# Nanobody variants against a ChrR-like cupin domain

The nanobody covered a surface of strands and adjoining loops on a ChrR-like cupin domain-containing protein from Mycobacteriaceae. All structures and effects described here came from computation, with none measured experimentally.

Target: MAKFVTTQDQRWASAYLAGFNVEECRLWDKGNLFAGIFKLPKGFVFPHHSHRSWVQIFVLDGQIRVDLDGHEPKSISAGGYYFVEPGDPHVETVEEDLTAFVTTAENREALNEAFI

Starting nanobody: QVQLVESGGGLVQAGGSLRLSCAASGRTGNTIMMGWFRQAPGKERESVAAITLDLDVAHYADSVKGRFTISRDNSKNTVYLQMNSLKPEDTAVYYCAAFTRDYGDTYKIGAYWGQGTQVTVSS

The predicted pose of the binder on its target:
């Protein structure tokens, strides 16, 4: 059965991510896949961490800088995305108020950060 | 390359205040973020407060917003955590952390942690 979610149907809630309260709109959390939209204010930083599963982040609005170990820092703006493998250490800094579409394997908890 | 020394922990009554300090030394010029983390017995380490050094913006866990303030003194390479209106659930070991990036070689990210300072809040 098809599901339709317009912007008016989006349900936004406060959620914990890396110990910080963020705005989260859950889109899908079953079948070994999580998908959601997150809003993060400018200046928000995710300290050095990794995830147990892959994570894909697609920027819908704003800009985020990604410091991935061994790579030149990259700033990703609307229309771009980045992808991290399980265990890849990184730091993220929100450079402009961010709206991002995020997917990961398993479930929402796989998105939780292991600070290292 | 970075050494962190925490101070200011202790025992305090609920409603009281403490001020934690974290002095950074060594090669501090490549630091991109500093922050405070805490770990209560049987729980995972969690972020409490962080400050970006290039954007100069502070962020707080919801559980401490309005009660804790992170600040820094650039002339002394020191960050502070002012903890007011303390509650028993704030009881934990508090860690200072610094994250660095090597701009001149491999872009390697360094993570440095202090030894931790105990904060105990009695009812």
């Amino acid at each position: 059965m098809a599901k339709f979610v317009t912007t008016q149907d989006q349900r936004w809630a406060s959620a914990y991510l890396a110990g910080f309260n963020v705005e989260e709109c859950r889109l899908w959390d079953k079948g070994n896949l999580f998908a959601g939209i997150f809003k993060l204010p400018k200046g928000f930083v995710f300290p050095h961490h990794s995830h147990r599963s892959w994570v894909q982040i697609f920027v819908l609005d704003g800009q985020i800088r990604v410091d991935l170990d061994g790579h030149e820092p990259k700033s990703i703006s609307a229309g771009g995305y980045y992808f991290v493998e399980p265990g890849d250490p990184h730091v993220e800094t929100v450079e402009e108020d961010l709206t991002a579409f995020v997917t990961t394997a398993e479930n929402r908890e796989a998105l939780n950060e292991a600070f290292i | 390359q970075v050494q962190l020394v925490e101070s200011g922990g202790g025992l305090v009554q609920a409603g009281g205040s403490l001020r934690l300090s974290c002095a950074a030394s060594g090669r501090t010029g490549n630091t991109i973020m500093m922050g405070w983390f805490r770990q209560a017995p049987g729980k995972e380490r969690e972020s409490v407060a962080a400050i970006t050094l290039d954007l100069d913006v502070a962020h707080y866990a919801d559980s401490v917003k309005g009660r804790f303030t992170i600040s820094r003194d650039n002339s002394k390479n020191t960050v502070y955590l002012q903890m007011n209106s303390l509650k028993p659930e704030d009881t934990a070991v508090y860690y200072c952390a610094a994250f660095t990036r090597d701009y001149g070689d491999t872009y390697k990210i360094g993570a440095y942690w202090g030894q931790g300072t105990q904060v105990t809040v009695s009812s």

Residues were numbered sequentially along each chain, without an antibody numbering scheme. Each variant was made from and compared with the baseline, the best design up to that point. All replacements were in the nanobody, which initially had no reliably modelled binding position.

## 1. L53→W/F99→Y/A111→D

With L53→W/F99→Y/A111→D, predicted affinity increased, and this variant became the baseline. In CDR3, Y99 lay against target P47, while D111 hydrogen-bonded to target H48, which an alanine side chain cannot do. W53 in CDR2 made no persistent contact. The individual contributions were not separated.

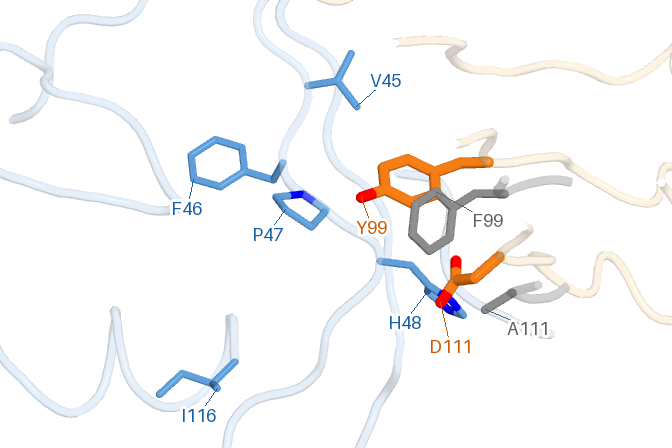
F99→Y/A111→D near target P47 and H48, with old side chains in gray, new ones in orange and target residues in blue. The close-ups each come from a single predicted structure, whose polar contacts are dashed; the text counts only contacts that most of the models share.

## 2. Y99→L/Y107→D

Y99→L/Y107→D left the ranking about level and was not kept. L99 retained target P47 and added V91. Y107 had covered the target's G70–P73 loop and hydrogen-bonded to E72, whereas D107 touched only G70, forming a backbone hydrogen bond. New bonds from nanobody R101 to the backbone of target L68 and H71 may have compensated.

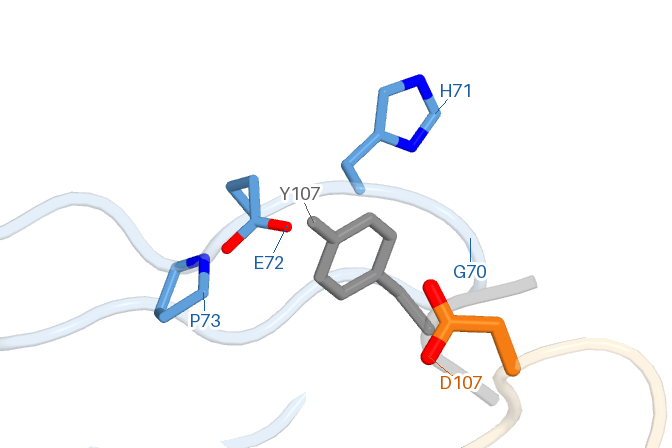
Y107→D beside target G70–P73.

## 3. T106→Y/D111→A

T106→Y/D111→A was predicted to bind worse and could not be placed reliably. T106 had shared a backbone hydrogen bond with target G70, and D111 had bonded to target H48. Either a bulky ring at 106 or loss of the carboxylate could have been responsible.

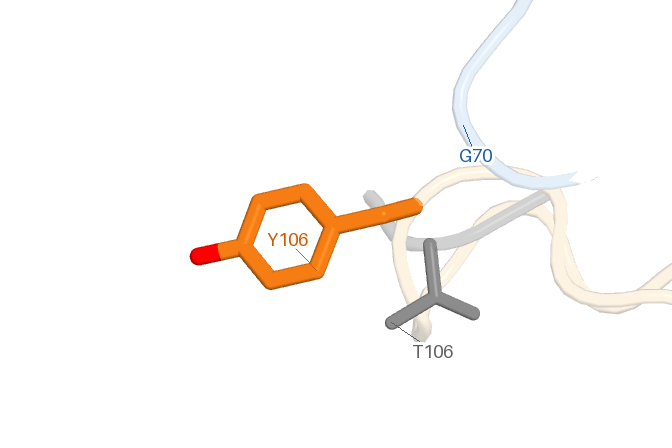
T106→Y beside target G70.

## 4. L55→I/H59→F/Y107→L

Predicted affinity decreased sharply with L55→I/H59→F/Y107→L, and the binding position became uncertain. In the baseline, CDR2 residue L55 had contacted target E95, H59 had met target G43 and F44, and Y107 had covered the target's G70–P73 loop. Since aspartate had been tolerated at 107, the CDR2 replacements were plausible causes.

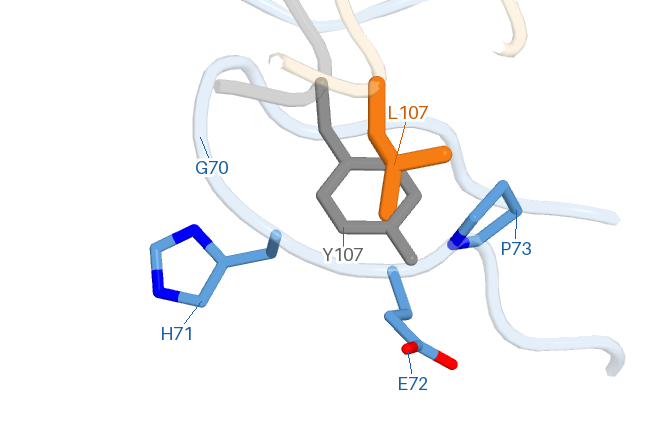
Y107→L beside target G70–P73.

## 5. Y99→F/T106→S

Y99→F/T106→S had an essentially neutral predicted effect and was set aside. F99 kept target P47 and added H48, and S106 preserved the backbone bond to target G70. Nanobody F37 gained contact with target P47, while I109 lost its backbone bond to target D69. Neither the tyrosine hydroxyl nor the threonine methyl appeared essential.

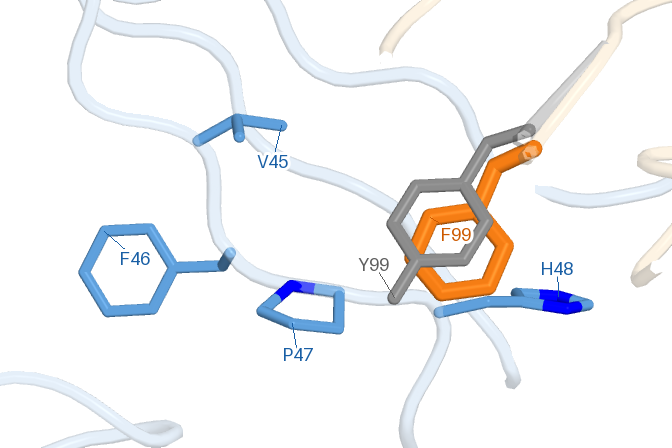
Y99→F near target V45–H48.

## 6. T52→P/Y99→F

T52→P/Y99→F ranked higher and became the baseline. P52 in CDR2 gave up threonine's hydrogen bond to the target G43 backbone but still rested against G43, V45 and T93. F99 behaved as in variant 5, which had brought no gain, so proline was the likelier contributor. Its ring may have stiffened CDR2 against this largely nonpolar patch.

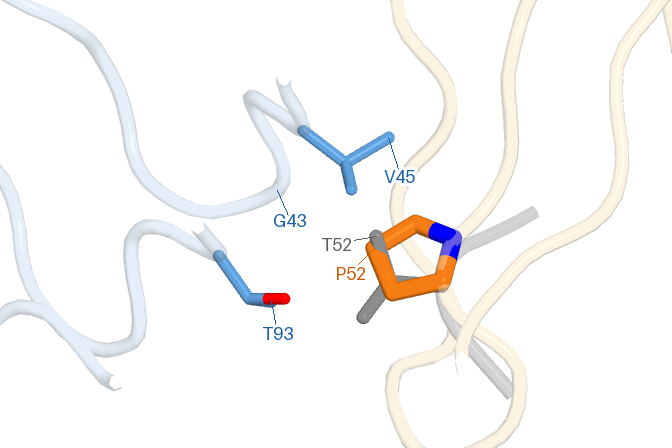
T52→P against target G43, V45 and T93.

## 7. I32→Q/R101→G/Y107→S

The predicted effect of I32→Q/R101→G/Y107→S was strongly negative, and no dependable complex emerged. I32 in CDR1 had contacted target D67 and V91, R101 had formed a salt bridge with target D67, and Y107 had covered the target's G70–P73 loop. Removing nonpolar contact and a charge pair together probably cost too much.

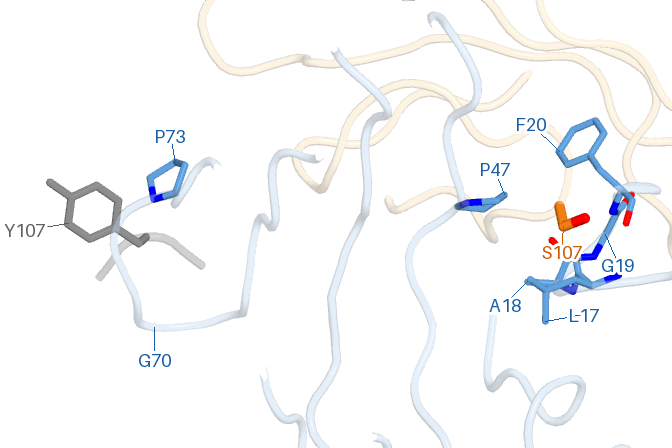
Y107→S with target L17–F20, P47, G70 and P73, the variant superimposed on the earlier design's pose.

## 8. R101→Y/D111→I

R101→Y/D111→I ranked much lower and lacked a reliable binding position. Tyrosine could not reproduce the salt bridge from R101 to target D67, nor isoleucine the side-chain hydrogen bond from D111 to target H48. Any relief of repulsion between R101 and target R65 was apparently insufficient.

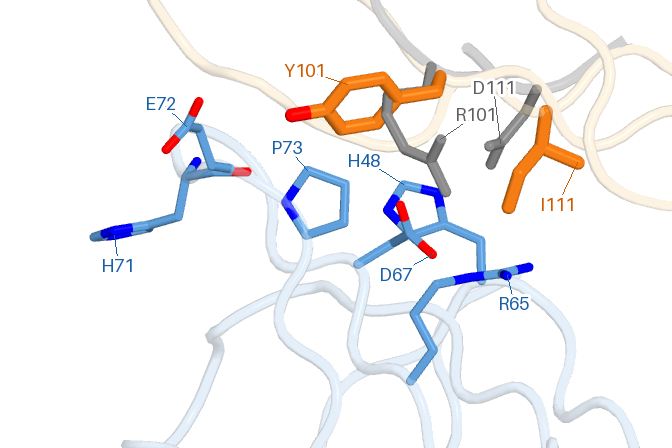
R101→Y/D111→I with target H48, R65, D67 and H71–P73, the variant superimposed on the earlier design's pose.

## 9. T106→G/Y107→G

T106→G/Y107→G was predicted to bind better and became the baseline. Position 106 remained marginal to the interface, while G107 exchanged tyrosine's broad loop contact for a backbone bond to target G70. Nanobody R101 moved away from target R65 and bonded to the backbone of target L68 and H71, and I109 regained its bond to target D69. Flexible glycines may have let CDR3 fit this loop more closely.

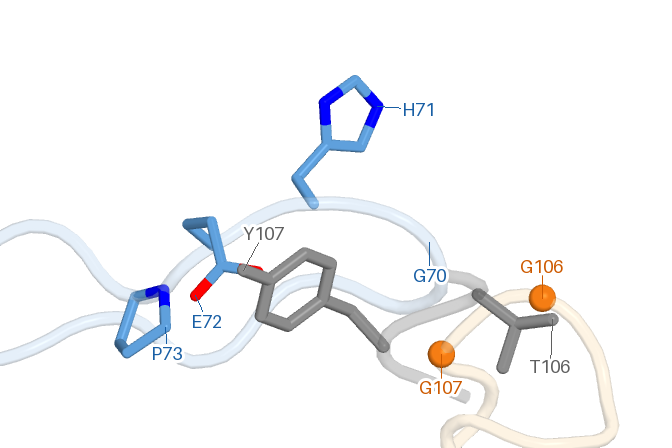
T106→G/Y107→G beside target G70–P73.

## 10. G106→P/D111→A

G106→P/D111→A caused a large decrease in predicted affinity and left the placement unresolved. G106 had only grazed target G70, but proline could have restricted the CDR3 backbone. As in variant 3, alanine also removed the side chain that bonded to target H48.

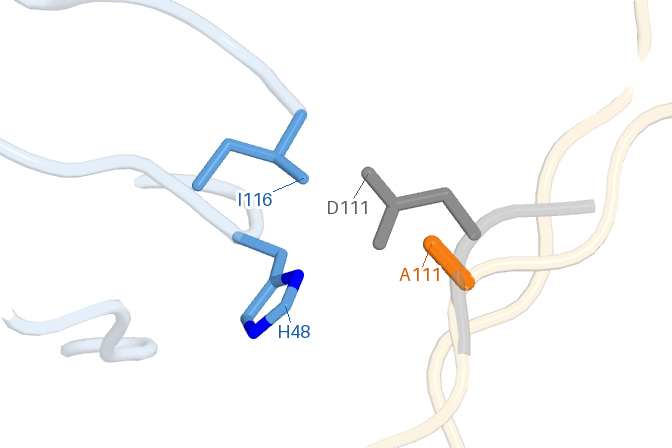
D111→A near target H48 and I116.

## 11. L55→F/Y103→R

Predicted affinity was about unchanged with L55→F/Y103→R, which was not retained. F55 made fuller contact than leucine, reaching target K42, T93 and E95. Y103 had only brushed target E72, and R103 found no lasting partner. Lost bonds from nanobody R101 to target L68 and from I109 to target D69 may have offset the added contact.

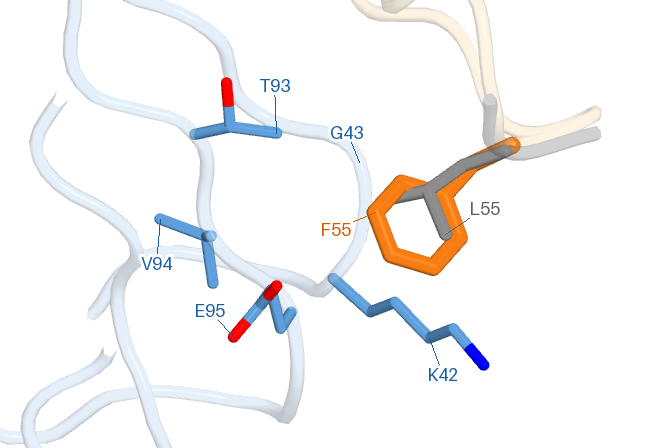
L55→F near target K42, G43 and T93–E95.

## 12. D54→T/L55→N

D54→T/L55→N was predicted to bind far worse. D54 in CDR2 had formed a salt bridge with target R65, which neutral T54 only grazed. N55, like leucine, touched the target lightly. The lost charge pair was the likelier explanation, although it was not tested alone.

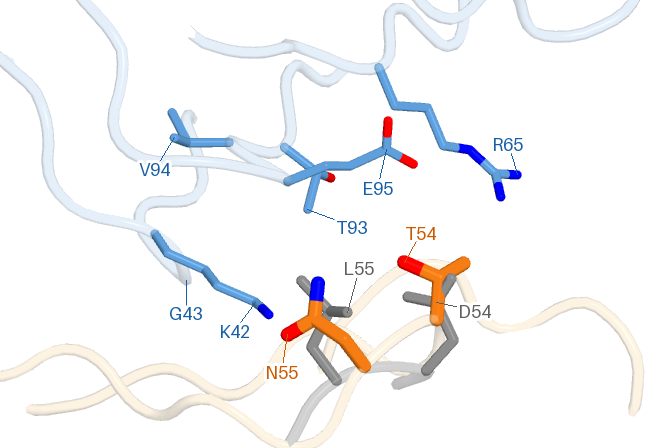
D54→T/L55→N near target K42, G43, R65 and T93–E95.

## 13. I109→R/D111→R

I109→R/D111→R had a strongly negative predicted effect, and the nanobody shifted on the target. I109 had nestled among target H48, D67, D69 and V91, whereas R109 made only glancing contacts. R111 bonded to the target H48 backbone and reached F115, but nanobody I32, F37 and P52 each lost a contact. The long, charged side chains probably did not fit the original arrangement.

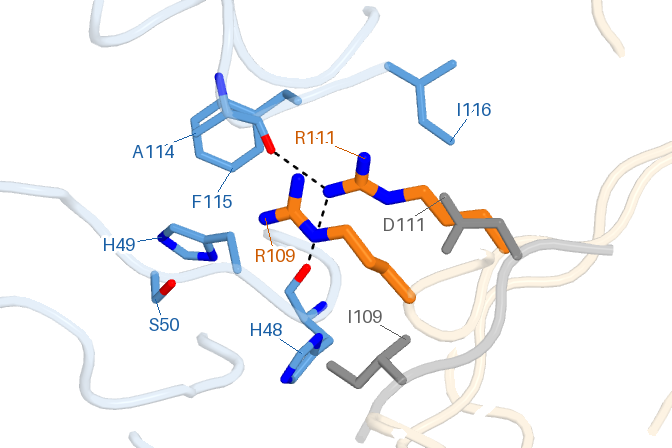
I109→R/D111→R with target H48–S50 and A114–I116, the old nanobody superimposed on the new pose.

## 14. G106→Y/D111→E

With G106→Y/D111→E, the ranking fell much lower. Y106 made no persistent contact, and E111 kept the hydrogen bond to target H48 but fitted less closely against it. Nanobody R101 lost its bonds to target L68 and H71 and again approached R65. This partly reversed the changes of variant 9, suggesting a disturbed CDR3 conformation.

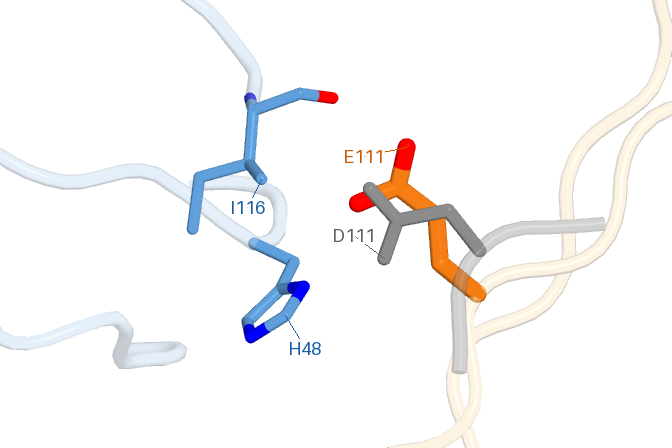
D111→E near target H48 and I116.

## 15. M33→A/F99→Y

M33→A/F99→Y increased predicted affinity and became the baseline. A33 in CDR1 kept methionine's contact with target V45 but not P47, while Y99 added target V91 to P47 and H48. In the nanobody, A50 gained target V45, framework D62 bonded to target N21, and F37 lost target P47. The smaller residue at 33 may have allowed closer seating.

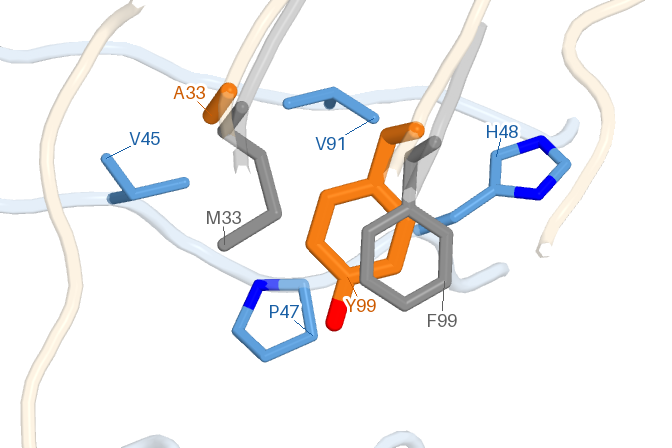
M33→A/F99→Y near target V45, P47, H48 and V91.

## 16. P52→I/G110→Y

P52→I/G110→Y ranked far lower, with no trustworthy placement. P52 had rested against target G43, V45 and T93. G110 had made no lasting contact, but it lay between the interface residues I109 and D111, where a large ring might have distorted CDR3.

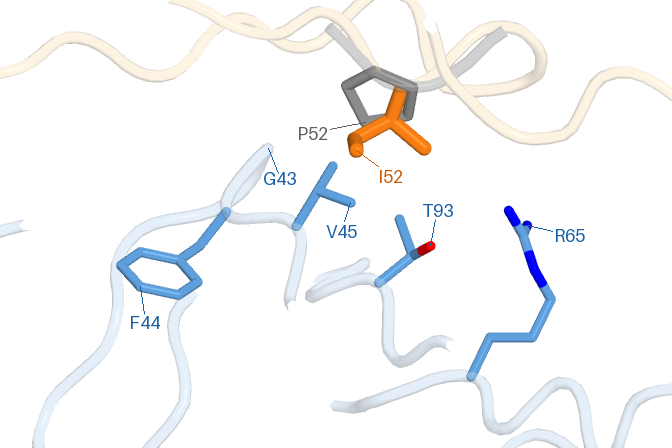
P52→I with target G43–V45, R65 and T93, the variant superimposed on the earlier design's pose.

## 17. P52→I/G104→A

P52→I/G104→A was predicted to bind about as well as the baseline and was not adopted. I52 kept target G43 and T93 but lost V45, and neither residue at 104 made persistent contact. This tolerance of isoleucine implicated G110→Y in the decline of variant 16.

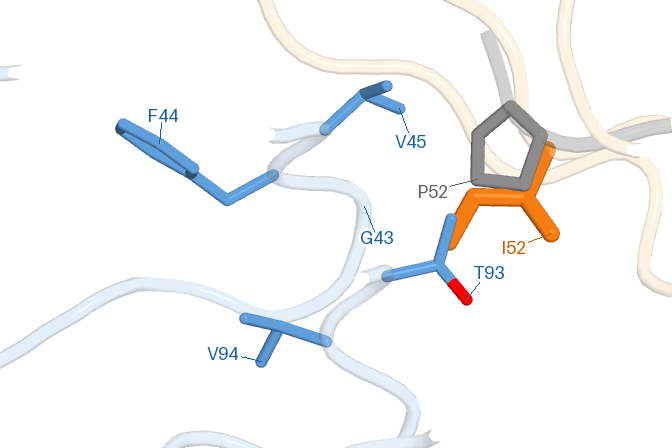
P52→I near target G43–V45, T93 and V94.

## Final design and target preferences

Variant 15 was the best overall, ranking far higher than the start with a confidently predicted interface. It carried M33→A/T52→P/L53→W/F99→Y/T106→G/Y107→G/A111→D.

Final nanobody: QVQLVESGGGLVQAGGSLRLSCAASGRTGNTIAMGWFRQAPGKERESVAAIPWDLDVAHYADSVKGRFTISRDNSKNTVYLQMNSLKPEDTAVYYCAAYTRDYGDGGKIGDYWGQGTQVTVSS

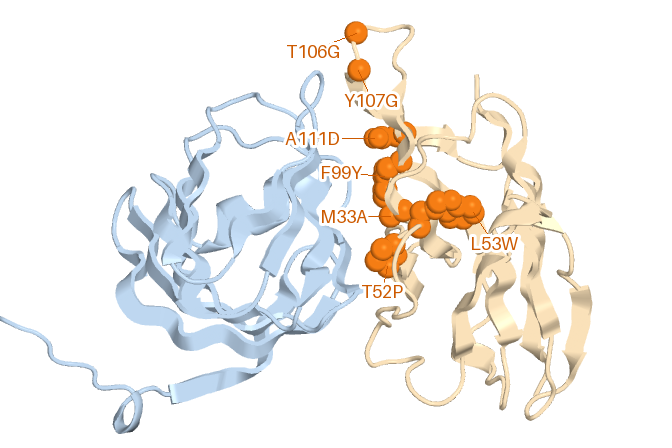
The final complex, with the target in pale blue, the nanobody in pale orange and side chains that differ from the start as orange spheres.

Most preferences were inferred from combined replacements. The predictions favored three polar anchors on the nanobody: D54 paired with target R65, R101 with target D67, and D111 with target H48. They also favored nonpolar contact from I32 and I109 around target V91, and from a small residue at 33 and proline or isoleucine at 52 along target G43–V45. H59 lay against target F20, P41 and F44. Position 99 accepted tyrosine, phenylalanine or leucine against target P47, and glycines at 106 and 107 suited backbone bonding to the target's L68–H71 stretch.

The predictions disfavored variants that removed those anchors, lengthened D111, put arginine at 109, or introduced tyrosine or proline at 106 or tyrosine at 110. Well-placed charges and a compact, adaptable CDR3 appeared to matter more than added bulk.